Interface substitutions in a minibinder directed against PqqD

An arginine projects from a strand of coenzyme PQQ synthesis protein D (PqqD), offering both a positive charge and a long aliphatic stem to a 71-residue minibinder. All structures here are computer models, and all binding effects are predicted from them rather than measured.

The target sequence is: MKVQRWEATDELLRDGEAAILIRGNVVRLTELSTVIYLLTDRAIDVRDLADQLESRFGVPTDDSTLRKTNDAVAELIRYGILRRA

The starting binder is: MKPYVIADPSPEDENDPFSYRASIIEFETAEELIDALVEQFGDDVKEFLLELAKNNPDEDLAEAVEEYLNQ

Each mutant is compared with the parent sequence, meaning the best design so far.

The first mutant is F18T+R21L. Binder F18 reaches from a loop into a pocket lined by target L32, L53, F57 and P60, while R21, on strand 2, makes no consistent contact. Computationally, this binder compares unfavorably with the parent sequence. It has no reliable pose, plausibly because threonine underfills the pocket.

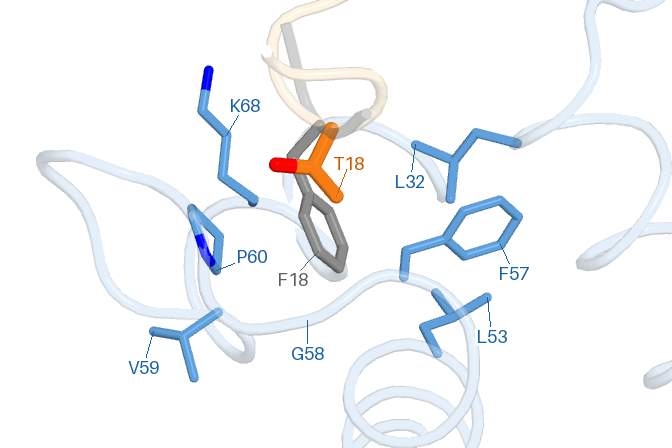
Binder F18T near target L32, L53 and F57, with the old side chain gray, the new one orange and target residues blue. Each close-up shows one of several predicted models, with close polar atoms joined by dashes; a bond that most other predictions lack is treated as absent in the text.

In Q40R+L52S, the helix 1 glutamine being replaced hydrogen-bonds to target E17 and R28, and the helix 2 leucine touches target L21 and V26. Upon substitution, the complex is predicted to form less readily. Its geometry is uncertain, but repulsion from target R28 or lost hydrophobic contact could be responsible.

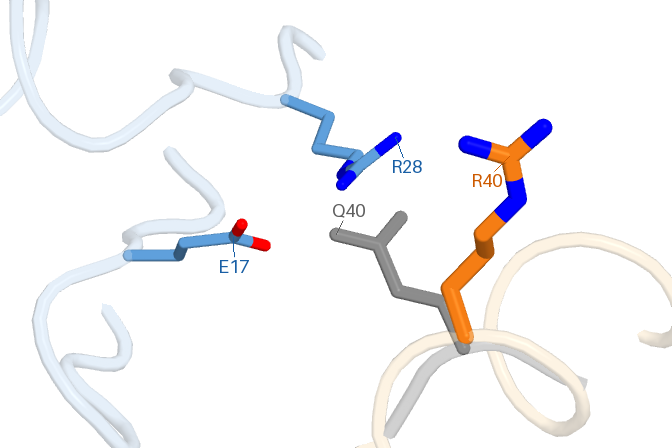
Binder Q40R beside target E17 and R28.

D16N+I24Y+F48A alters a loop aspartate grazing target P60, a strand 2 isoleucine against target Y79, and a helix 2 phenylalanine spanning target L12, A19, L21 and V26. Engineered into the parent sequence, these substitutions greatly loosen predicted binding. No dependable pose emerges, and removal of the broadly packed ring is a likely cause.

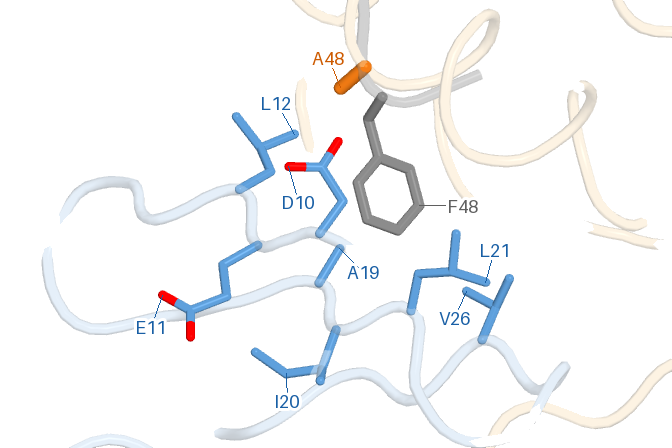
Binder F48A, overlaid on the parent pose, with target L12, A19, L21 and V26.

A22V+L37N changes a strand 2 alanine touching target Y79 and a helix 1 leucine skimming target A19 and V26. In a word, the prediction is worse. With no trustworthy contacts to explain it, one possibility is that polar asparagine disturbs the binder's own packing.

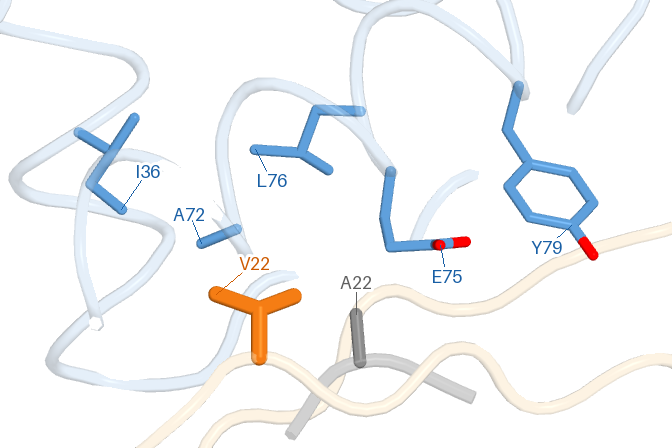
Binder A22V near target E75, L76 and Y79.

F48T+L52A shortens two helix 2 side chains that both cover target L21 and V26. In the model, this mutant behaves as a compromised binder. It cannot be placed with confidence, suggesting that these target strands need larger nonpolar partners.

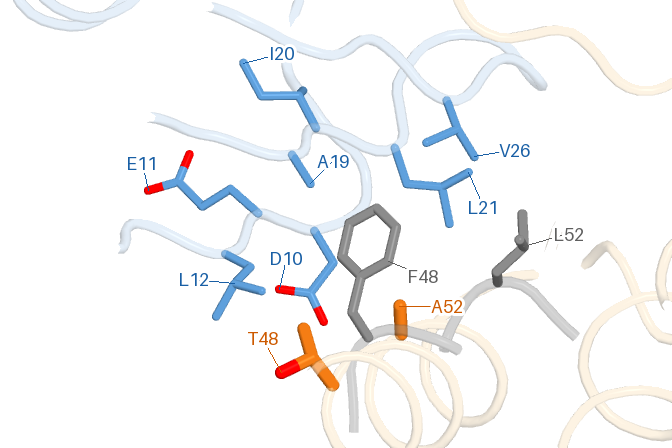
Binder F48T+L52A facing target L12, A19, L21 and V26.

A22I+D60E revisits the alanine beside target Y79 and changes a helix 3 aspartate with no stable target contact. So modified, the binder is expected to bind about as before, and the parent sequence stays. Binder I22 reaches target E75 and L76 as well as Y79. This apparent tolerance of bulk points to L37N as the earlier liability.

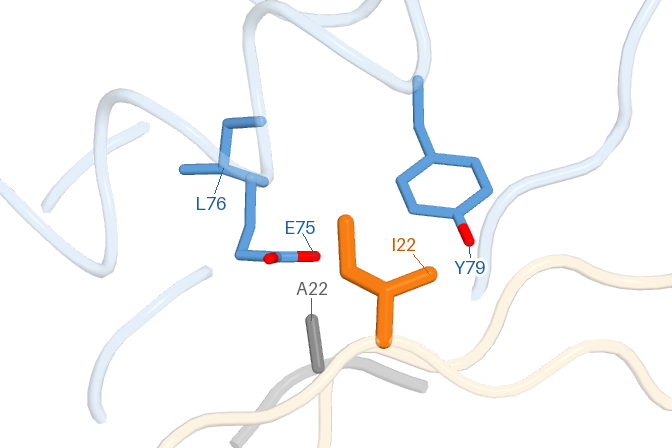
Binder A22I with target E75, L76 and Y79.

P9F+Q40S replaces a strand 1 proline that only brushes target R28 and T30, together with the glutamine bonded to target E17 and R28. Computationally, the mutant binds far more favorably and becomes the parent sequence. Binder F9 nestles among target V27, L29, L76 and Y79, and its backbone hydrogen-bonds to those of target R28 and T30. Unlike proline, phenylalanine has an amide hydrogen for strand pairing. Since binder S40 makes little contact, F9 probably drives the gain, although neither substitution is tested alone.

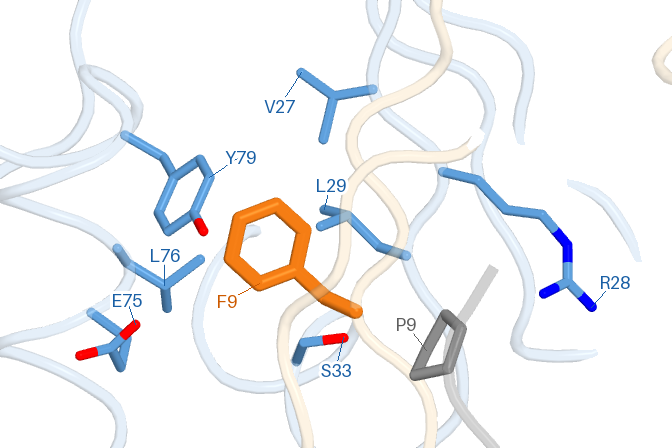
Binder P9F, with the old binder overlaid on the new pose, among target V27, L29, L76 and Y79.

In D8R+F41Q, the original strand 1 aspartate forms a salt bridge with target R28, and the helix 1 phenylalanine lies across target L12, R14, E17, A18 and A19. Upon substitution, the modelled complex forms much less readily. Binder R8 puts like charge beside target R28, while binder Q41 keeps a backbone hydrogen bond to target R14 but covers less surface. Both changes probably contribute.

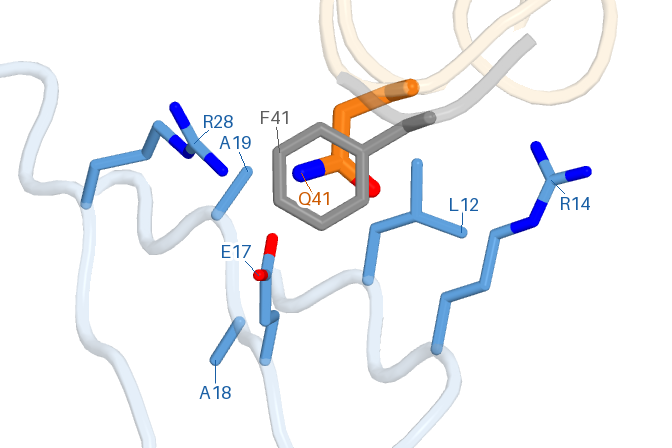
Binder F41Q beside target L12, R14 and A19.

D8S+F9Y+F41Y replaces the same aspartate and adds hydroxyls to the rings lying against target L29 and L12, respectively. Introduced into the parent sequence, the set sharply weakens predicted binding. The salt bridge disappears, binder Y9 keeps most contacts, and binder Y41 loses target E17 and A18. The missing charge, the cost of burying hydroxyls, or both may be responsible.

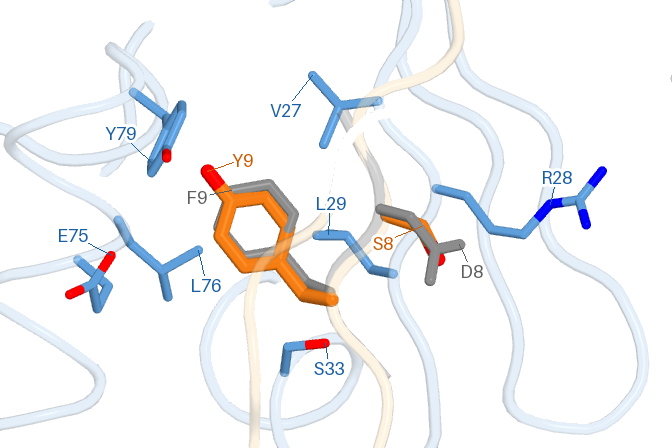
Binder D8S+F9Y near target R28, L29, L76 and Y79.

F18E+F41R puts charges in place of the rings contacting target F57 and L12, respectively. The predicted verdict, in brief, is far worse. No credible pose is found, consistent with the penalty for burying charge against largely nonpolar surfaces.

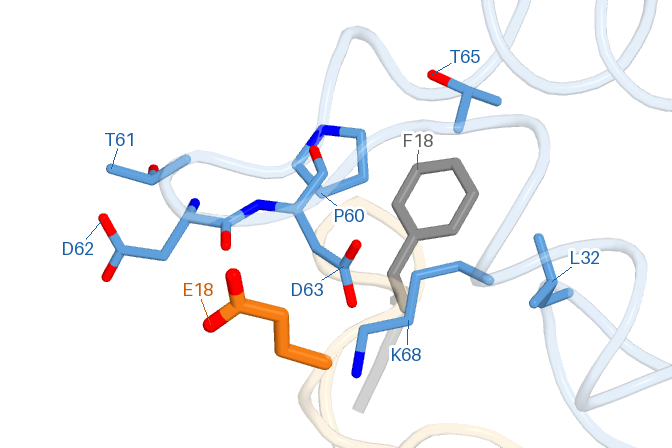
Binder F18E, overlaid on the parent pose, with target L32, P60, T65 and K68.

D8T+E51R exchanges the acidic partner of target R28 and a helix 2 glutamate resting against target D10. This mutant behaves as a weaker binder in the calculation. Both new residues touch the same partners, but threonine cannot form the salt bridge, and arginine gains none with target D10. The lost charge pair is a likely explanation.

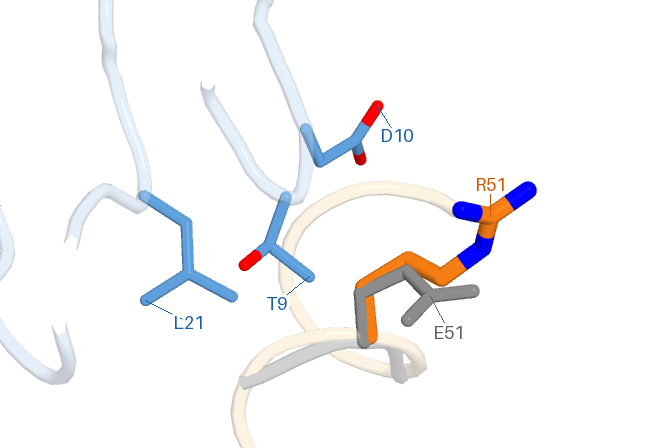
Binder E51R near target T9, D10 and L21.

Y20I+N56T changes a strand 2 tyrosine lying on target A72 and E75 and a loop asparagine grazing target G24. The binder is now predicted to bind more readily, and both substitutions are carried forward. Binder I20 contacts target L32, S33 and A72, binder D16 gains a salt bridge to target K68, and binder A22 gains a backbone hydrogen bond to target E75. As binder T56 has no lasting contact, a closer fit around the compact isoleucine seems the likelier cause.

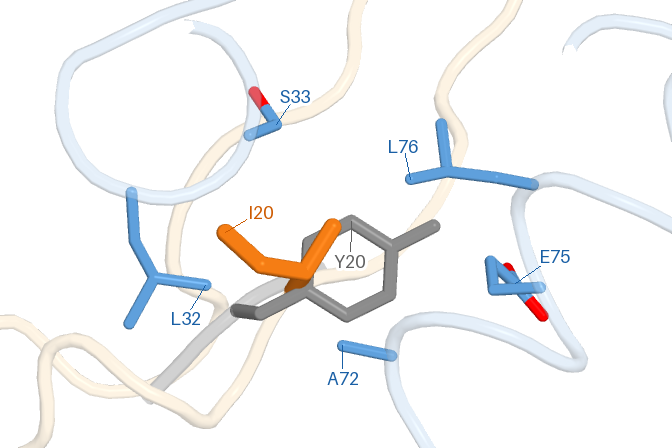
Binder Y20I among target L32, S33, A72 and E75.

A7L+D8E+I24L involves a strand 1 alanine paired through its backbone with target V26 and R28, the salt-bridging aspartate, and the isoleucine touching target Y79. Computationally, this mutant binds more favorably and becomes the parent sequence. Binder L7 retains the pairing and adds packing with target V27 and Y79, while binder E8 keeps the bridge and also lies along target R28. These additions may outweigh the contact lost at binder position 24.

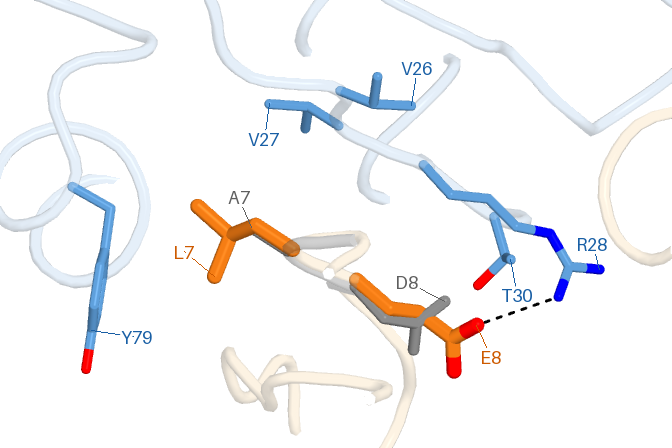
Binder A7L+D8E beside target V26, V27, R28 and Y79.

F18Y+S19I modifies the loop phenylalanine in the target F57 pocket and a serine skimming target K68. Upon substitution, the complex is expected to form less readily. Binder Y18 hydrogen-bonds to the backbone of target L53 and G58, binder I19 remains peripheral, and binder A22 loses hold of target E75. The new bonds may not repay the cost of desolvating a hydroxyl.

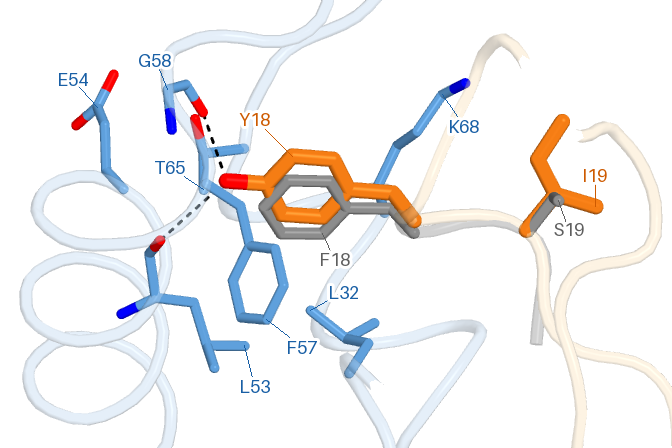
Binder F18Y+S19I with target L53, F57, G58 and K68.

I20V+F48L trims the isoleucine contacting target L32, S33 and A72 and the helix 2 ring spread over the target strands. Built into the parent sequence, the pair roughly preserves predicted binding but is not retained. Binder V20 still meets target L32 and A72, and binder L48 touches target E11, A19 and L21. Leucine apparently supplies nonpolar bulk that alanine and threonine lack.

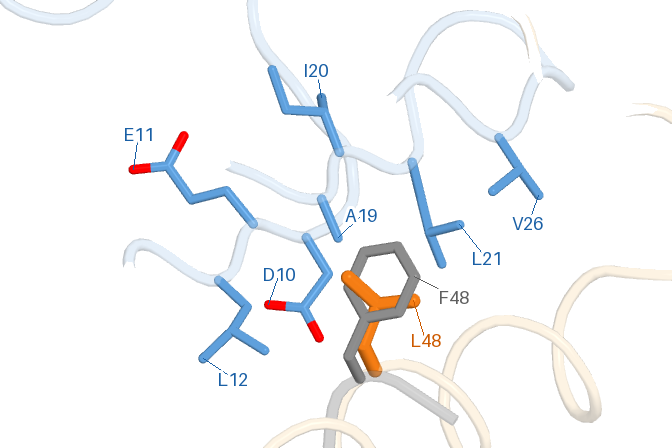
Binder F48L facing target E11, A19 and L21.

S10L+F18S replaces a strand 1 serine at the edge of target T30 and the pocket-filling loop phenylalanine. Put briefly, the prediction is much worse. Binder L10 now rests on target T30, but binder F9 loses its backbone pairing there, and binder S18 scarcely reaches the pocket walls. The vacated pocket probably matters, as may the disturbed pairing.

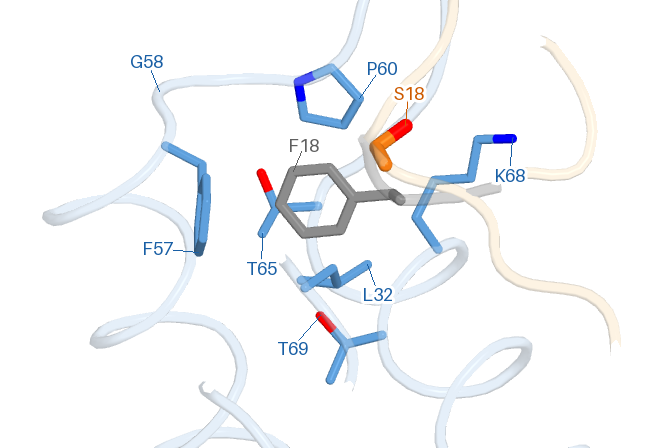
Binder F18S near target L32, F57, P60 and K68.

The best design overall carries A7L+D8E+P9F+Y20I+I24L+Q40S+N56T and is predicted to bind far better than the starting binder, with a confidently modelled interface.

Its sequence is: MKPYVILEFSPEDENDPFSIRASLIEFETAEELIDALVESFGDDVKEFLLELAKNTPDEDLAEAVEEYLNQ

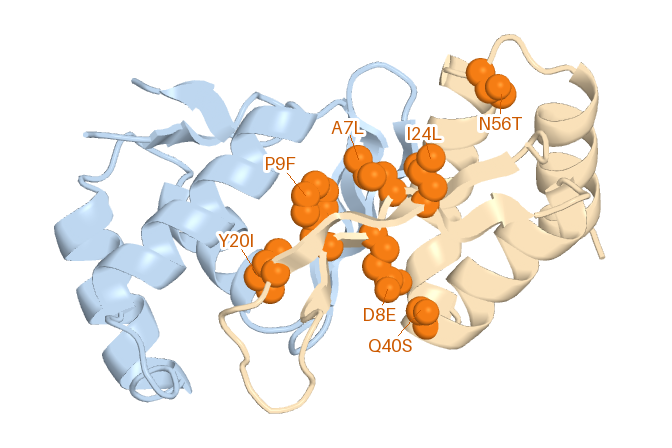
The final complex, with the target pale blue, the binder pale orange and side chains that differ from the start as orange spheres.

Because the substitutions come in groups, preferences at single positions remain inferences. The predictions favor a binder strand paired with target V26, R28 and T30, bearing leucine at position 7, an acid at 8 for target R28, and phenylalanine at 9 against target L29, L76 and Y79. They also favor phenylalanine at binder position 18 for the target F57 pocket and a compact aliphatic residue at 20. Over the target strands, the binder helices fare best with phenylalanine at 41, phenylalanine or leucine at 48, and leucines retained at 37 and 52. The predictions argue against proline at binder position 9, loss of the negative charge at 8, small side chains at 18 or 48, and polar or charged replacements, even tyrosine, for the rings at 9, 18 and 41.